# Designing a nanobody against holo-[acyl-carrier-protein] synthase

The target is holo-[acyl-carrier-protein] synthase from Eubacteriales.

Target sequence: MILGIGVDSIEISRVVKAMEKEYFVHRIFTEKERAEMEHAKRRGASDFAGKEAVVKAFGTGFAGIDACEVEILRRESGAPYVTLYGAARKKAEEMGITDWKISITNTKEVATAFVIAVADDVKE

Starting nanobody, numbered sequentially rather than by an antibody scheme: QVQLQESGGGLVQAGGSLRLSCAASGYSITTFDMAWYRQAPGKEREFVAAITQGGITHYADSVKGRFTISRDNAKNTVYLQMNSLKPEDTAVYYCAAIILRGLDERYYWGQGTQVTVSS

Computed backbone of the complex, before any changes:
């Protein structure tokens, strides 16, 4: 069952410029995300778009949720996946969300993330 | 507008400790991310530590494990406990209240307090 959808597009250069500020990077990204982007700063824009898409799927934005509580990492295949912590995890539990589907695409200038919040169709 | 006043700076020998305080007035500190920055002579102001509205703490790599940020909401005050101080920590330390909206930031600054670490 689909419980929510979220989409966000953002100019990559805006995020890369914001990432010049150390507090922004620490405030927005987890340690694991920072490690993944050490040699690929443009990935920060993709991850930021993913975080925005997730909180849009909540319908709340980041109200009461820190962006670093929404973690966007890559599997070995390169496919993105969502992990939630803290207040973000509690919000997902309250809504009955059990899984996330996420796809991210980039042009030269724009990163776009799309997410679907899902619940198990069959509990028993 | 929030008003911030730092205190607790001074001269300390390397290896020593100091606790900085930042008393806020006009607004509750719980409405901001609260942070410490520092500026050494001839250098740009740099991030040291922050505590978010939700209580999550962040540290610059150069101070992680040595410095601890905390807050006391009842006293409307933010603290920076600085341990194992090095001469490289010598700077003016500024308290900041920060509003983040997406990619945009607004900062409100204190006057700063001098910390000098002698070798």
């Amino acid at each position: 069952m689909i419980l929510g959808i979220g989409v966000d597009s953002i100019e990559i250069s805006r995020v890369v410029k914001a990432m010049e500020k150390e507090y922004f990077v620490h405030r927005i990204f987890t340690e694991k995300e920072r490690a993944e982007m050490e040699h690929a700063k443009r990935r920060g824009a993709s991850d930021f778009a993913g975080k925005e898409a997730v909180v849009k799927a909540f319908g709340t934005g980041f109200a009461g949720i820190d962006a670093c509580e929404v973690e966007i990492l890559r599997r070995e295949s390169g496919a993105p996946y969502v992990t939630l912590y803290g207040a973000a995890r509690k919000k997902a539990e309250e809504m009955g969300i059990t899984d996330w589907k996420i796809s991210i695409t980039n042009t030269k200038e724009v990163a776009t993330a799309f997410v679907i919040a899902v619940a198990d169709d069959v509990k028993e | 507008q929030v008003q911030l006043q730092e205190s607790g700076g001074g001269l300390v020998q390397a290896g020593g400790s100091l606790r900085l305080s930042c008393a806020a007035s006009g607004y509750s500190i719980t409405t901001f991310d609260m942070a410490w920055y520092r500026q050494a002579p001839g250098k740009e102001r740099e991030f040291v530590a922050a505590i978010t509205q939700g209580g999550i703490t962040h540290y610059a790599d150069s101070v992680k494990g040595r410095f601890t940020i905390s807050r006391d909401n009842a006293k409307n005050t933010v603290y920076l406990q600085m341990n194992s101080l090095k001469p490289e920590d010598t700077a003016v330390y500024y308290c900041a209240a920060i509003i983040l909206r997406g990619l945009d930031e607004r900062y409100y600054w204190g006057q700063g307090t001098q910390v000098t670490v002698s070798s």

All structures and changes in binding described here are computed predictions, and none has been confirmed by measurement.

## Step 1: Position 50

The first swap is A to L at position 50, in the binder's CDR2, where alanine rests against target Y23. If the binder takes on this swap, it will likely engage the target less well than the starting design, which remains the reference.

L50 lies against target R27 instead. The backbone of binder G54 gains a hydrogen bond to target D66, but binder D33 loses its hydrogen bond to target Y23, and binder I56 and H58 lose some packing. The larger side chain probably displaces its neighbors.

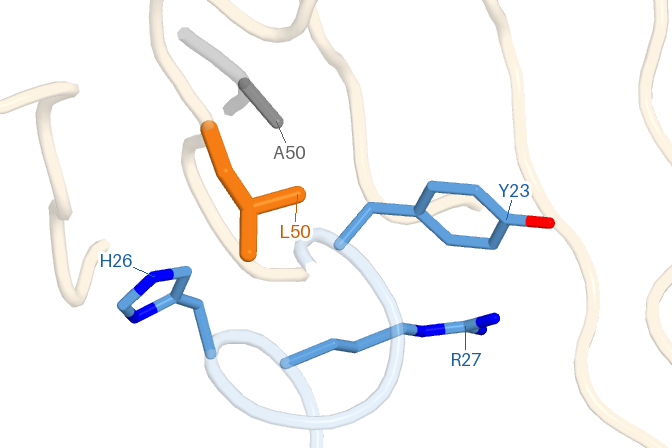
A to L at position 50, with the old side chain in gray, the new one in orange, and target Y23, H26 and R27 in blue. Only one of the repeated predictions is pictured each time, with dashes for its possible hydrogen bonds; the text follows the consensus of the predictions, so the two can differ.

## Step 2: Position 56

The swap is I to P at position 56, a CDR2 residue that contacts target D66, C68 and E69. The predicted effect is reduced engagement, so isoleucine stays.

Proline only grazes target D66. Its compact ring probably cannot cover the same surface, and it may also constrain the loop.

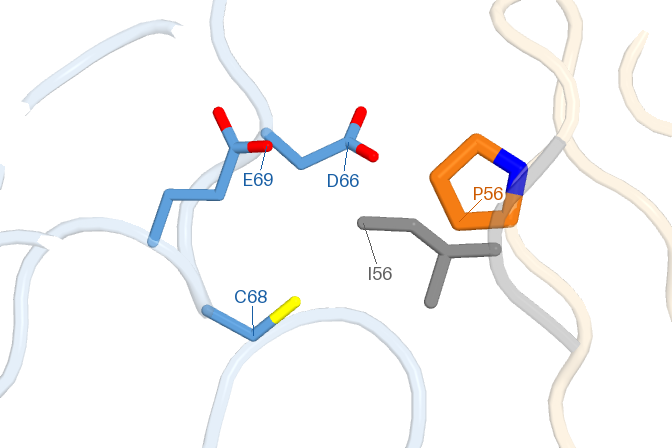
I to P at position 56, beside target D66, C68 and E69.

## Step 3: Positions 52, 103 and 107

Three swaps come together: T to S at position 52, L to W at position 103 and Y to D at position 107. In CDR2, T52 touches target R27 and hydrogen-bonds to target D66. In CDR3, L103 nestles among target I10, R14, V15, F24 and F48, while Y107 brushes target Y23. With these swaps, predicted binding weakens greatly, and none is kept.

The binder can no longer be placed reliably, so its new contacts are unknown. Tryptophan may be too bulky for the leucine's site, but the loss cannot be assigned to one swap.

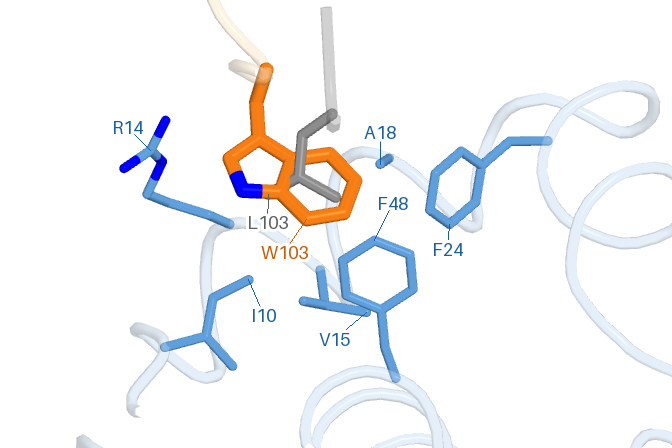
L to W at position 103, among target I10, R14, V15, A18, F24 and F48.

## Step 4: Position 54

The swap is G to N at position 54, in CDR2, where glycine scarcely reaches target D66. The result is likely a far better binder, and it becomes the reference.

N54 packs against target G64 and D66 and hydrogen-bonds to the latter. The gain plausibly comes from supplying a side chain where there was none: a neutral amide can donate a hydrogen bond to this acidic loop without being repelled.

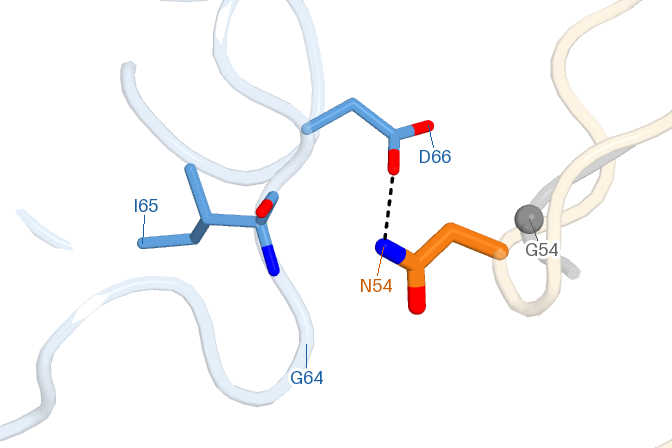
G to N at position 54, beside target G64, I65 and D66.

## Step 5: Position 33

Next comes D to L at position 33, in CDR1. The aspartate lies against target Y23 and hydrogen-bonds to it. If the binder takes on leucine here, engagement will likely be severely impaired, so D33 is retained.

No dependable model of the complex emerges. Leucine has a similar branched shape but no side-chain hydrogen-bond acceptor, which suggests that polarity matters here.

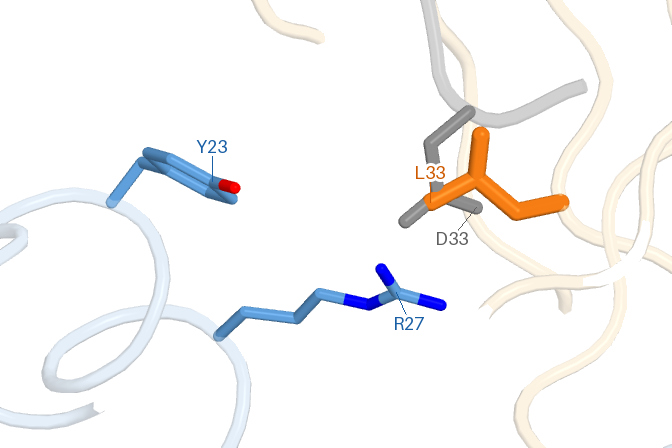
D to L at position 33, near target Y23 and R27.

## Step 6: Position 56

The swap I to G at position 56 removes the side chain that covers target D66, C68 and E69. The computed effect is weaker engagement than in the reference, which stands.

Glycine makes only a glancing contact with target D66, and binder H58 loses touch with target Y23. As with proline, lost packing is the likely cause.

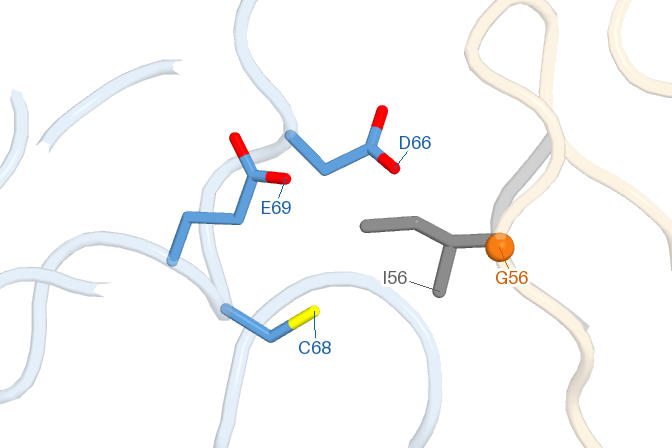
I to G at position 56, beside target D66, C68 and E69.

## Step 7: Position 56

The same isoleucine, set against target D66, C68 and E69, now undergoes the swap I to M at position 56. With methionine, binding is predicted to weaken, and the reference is unchanged.

M56 touches the same target residues, so the contacts do not explain the loss. Perhaps the stiffer, branched isoleucine fits more snugly or gives up less freedom on binding.

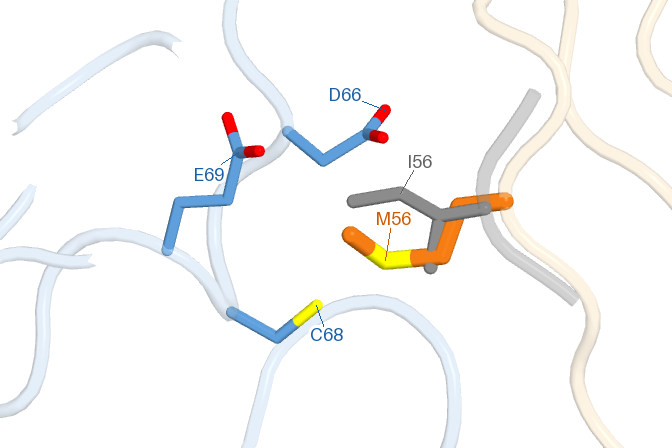
I to M at position 56, beside target D66, C68 and E69.

## Step 8: Position 33

The swap is D to W at position 33, replacing the aspartate that touches and hydrogen-bonds to target Y23. This variant is likely a far poorer binder than the reference and is set aside.

Its position on the target is uncertain. Like leucine, tryptophan lacks the carboxylate that accepts the hydrogen bond, and its bulk may add crowding.

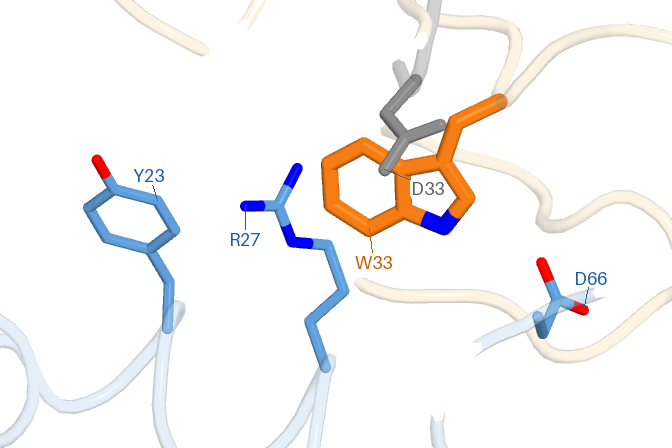
D to W at position 33, near target Y23, R27 and D66.

## Step 9: Positions 30, 56 and 104

This step combines T to S at position 30, I to G at position 56 and D to S at position 104. Binder T30 has no lasting target contact, I56 covers target D66, C68 and E69, and D104 skims target R27. If the binder takes on all three, engagement will likely be greatly impaired. The reference stays.

Neither serine holds a steady contact, G56 hardly meets target D66, and binder H58 parts from target Y23. The drop exceeds that for glycine alone in step 6, so one or both serines probably add to it, though the contacts do not show how.

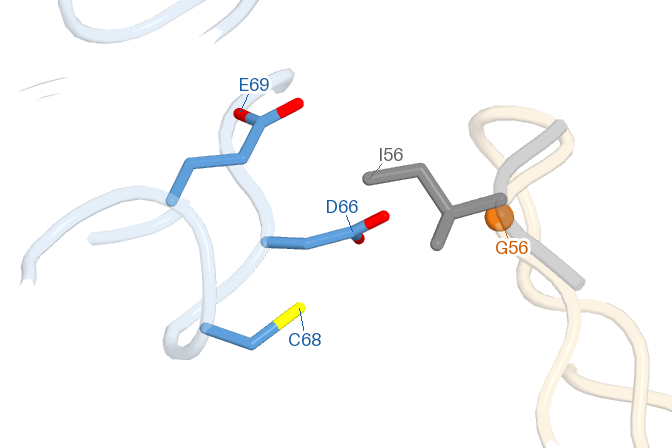
I to G at position 56, shown with target D66, C68 and E69.

## Step 10: Position 105

The swap is E to M at position 105, in CDR3. In the reference, this glutamate forms a salt bridge with target R27. The predicted effect is improved engagement, and M105 joins N54 in the new reference.

Methionine settles against target Y23 and F24. Elsewhere, binder T52, L100 and L103 gain packing with target R27, F24 and A18, respectively. A flexible nonpolar chain suits aromatic rings, and the added packing appears to outweigh the lost salt bridge.

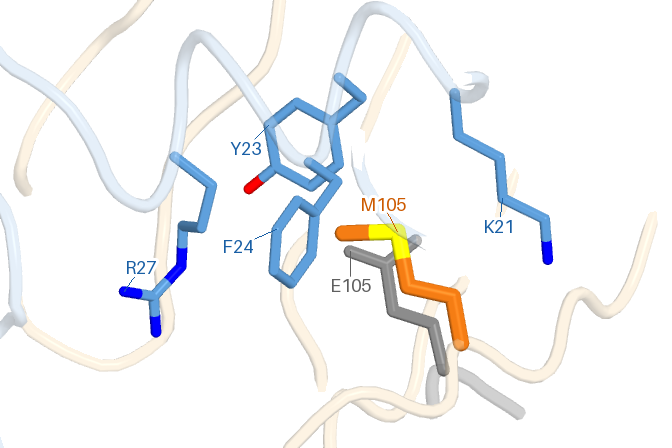
E to M at position 105, near target K21, Y23, F24 and R27.

## Step 11: Position 33

The swap D to W at position 33 is now made in the updated reference. Here the aspartate packs against target Y23 and R27, with a hydrogen bond to the first and a salt bridge to the second. With tryptophan, modelled binding weakens sharply, so D33 stays.

Again no reliable bound arrangement is found. The need for a small acidic residue seems to persist after the change in CDR3.

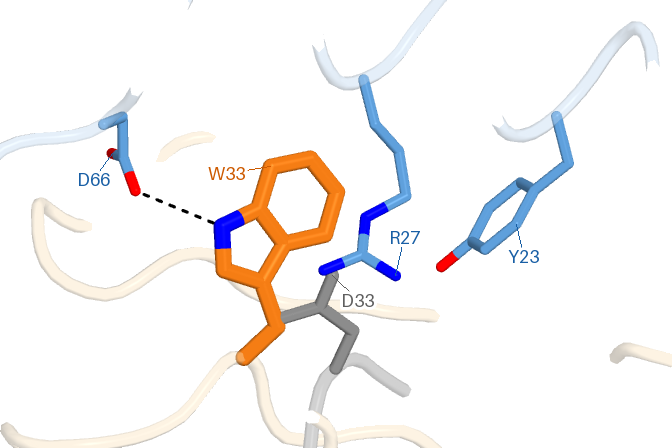
D to W at position 33, shown with target Y23, R27 and D66.

## Step 12: Position 103

The swap is L to I at position 103, where leucine contacts target I10, R14, V15, A18, F24 and F48. The variant is expected to bind about as well as the reference, which keeps its leucine.

Isoleucine retains all these partners except target A18, while binder L100 loses contact with target F24. This largely hydrophobic patch apparently tolerates different branching in an aliphatic side chain of the same size.

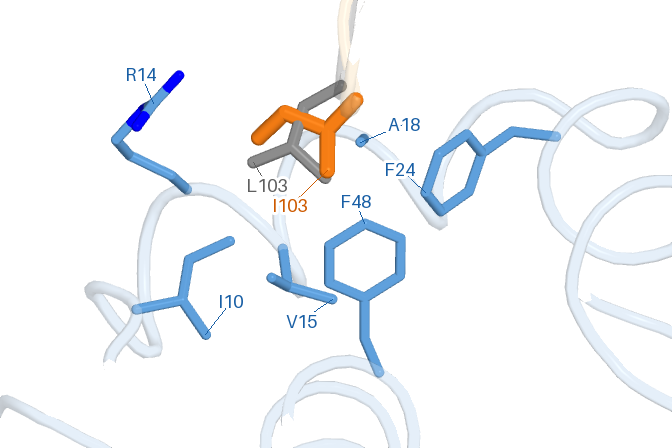
L to I at position 103, among target I10, R14, V15, A18, F24 and F48.

## Step 13: Position 54

The swap is N to D at position 54. The asparagine lies against target G64 and D66 and hydrogen-bonds to the latter. If the binder takes on aspartate, its engagement will likely be much impaired, so N54 is retained.

D54 makes no stable target contact. Binder T52 also loses its hydrogen bond and packing with target D66, and binder I56 separates from target C68. Since size hardly changes, the likely cause is the replacement of a hydrogen-bond donor by a negative charge that repels target D66.

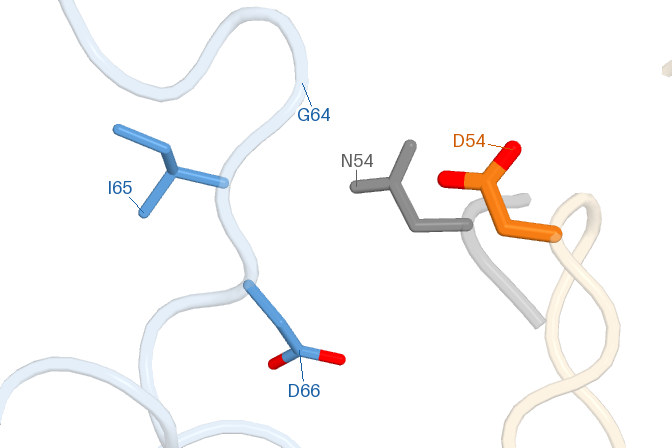
N to D at position 54, beside target G64, I65 and D66.

## Step 14: Positions 52, 59 and 107

The swaps are T to S at position 52, Y to F at position 59 and Y to F at position 107. Binder T52 contacts target R27 and D66, hydrogen-bonding to the latter. Binder Y59 just reaches target H26, and Y107 brushes target K21 and Y23. Their predicted joint effect is improved engagement, and all three enter the reference.

S52 keeps the hydrogen bond and the contact with target R27 but no longer packs against target D66. Both phenylalanines remain marginal to the interface, and binder M105 gains contact with target A18. Slightly smaller side chains may let the loops settle better, but no single swap can be credited.

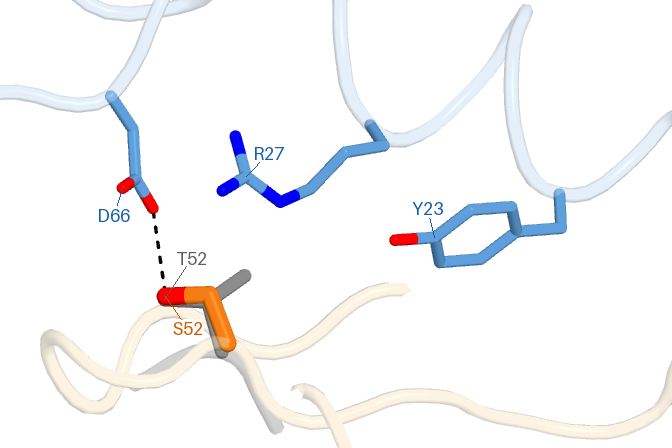
T to S at position 52, near target Y23, R27 and D66.

## Step 15: Positions 100, 103 and 107

CDR3 receives L to M at position 100, L to D at position 103 and F to K at position 107. Binder L100 rests on target F24 and R27, L103 fills the patch around target I10, V15 and F48, and F107 grazes target Y23. With these swaps, computed binding weakens greatly, and the reference stands.

The binder adopts a different orientation. M100 meets target F48, E52 and F62, while D103 and K107 form salt bridges with target R14 and D66, respectively. Placing a charge in a hydrophobic patch could drive the shift, although that swap is not tested alone.

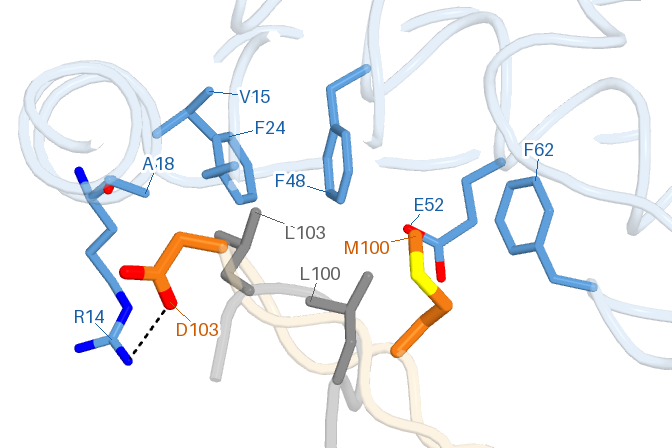
L to D at position 103 and L to M at position 100, with target R14, V15, A18, F24, F48, E52 and F62.

## Step 16: Positions 54, 100 and 103

The swaps are N to A at position 54, L to I at position 100 and L to Y at position 103. Binder N54 hydrogen-bonds to target D66, L100 touches target F24 and R27, and L103 occupies the hydrophobic patch. The combination is likely a poorer binder than the reference and is not kept.

A54 loses the hydrogen bond, and I100 touches only target R27. Y103 hydrogen-bonds to target R14 but misses target V15 and A18. Binder H58 shifts its packing from target R27 to Y23, and binder I56 and M105 lose some contact. Any of these changes may contribute.

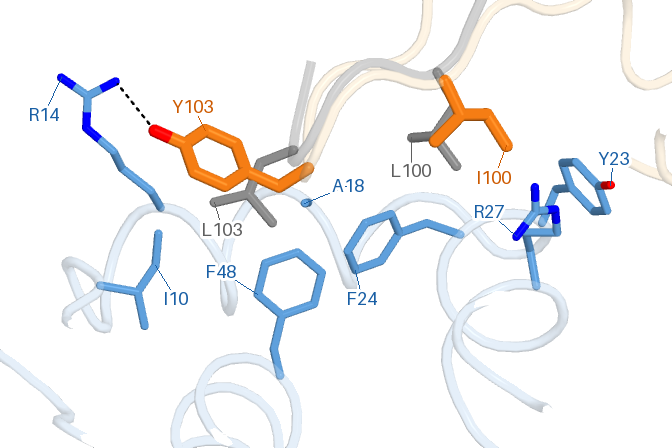
L to Y at position 103 and L to I at position 100, with target I10, R14, A18, Y23, F24, R27 and F48.

## The final design

The best design is the reference from step 14. It carries G to N at position 54, E to M at position 105, T to S at position 52, and Y to F at positions 59 and 107. It is predicted to bind far better than the start, and its interface is modelled with confidence.

Final sequence: QVQLQESGGGLVQAGGSLRLSCAASGYSITTFDMAWYRQAPGKEREFVAAISQNGITHFADSVKGRFTISRDNAKNTVYLQMNSLKPEDTAVYYCAAIILRGLDMRFYWGQGTQVTVSS

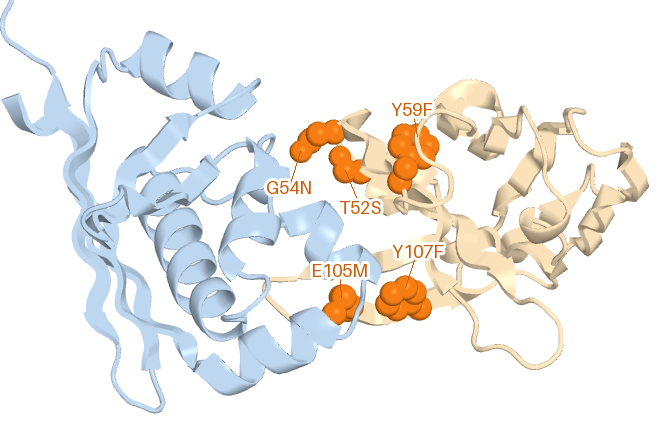
The final complex, with the target in pale blue, the binder in pale orange and the side chains that differ from the start as orange spheres.

## What this target wants from a binder

Around target Y23 and R27, the predictions favor aspartate at binder position 33, which can pair with both, and a small residue at position 50. Binder F47, H58 and I98, never varied here, also line this target helix.

At the loop bearing target D66, they favor neutral hydrogen-bond donors: asparagine at binder position 54 and a small hydroxyl side chain at 52. Isoleucine at 56 covers the adjoining surface and is preferred to proline, glycine or methionine.

In CDR3, they favor nonpolar side chains: leucine or isoleucine at 103 for the patch around target F24 and F48, and methionine at 105 against target Y23 and F24, with binder L100 packing alongside.

The predictions argue against hydrophobic replacements at binder position 33, extra bulk at 50 and a negative charge at 54. Charged or large aromatic residues at 103 also look unfavorable, though that evidence comes only from combined swaps.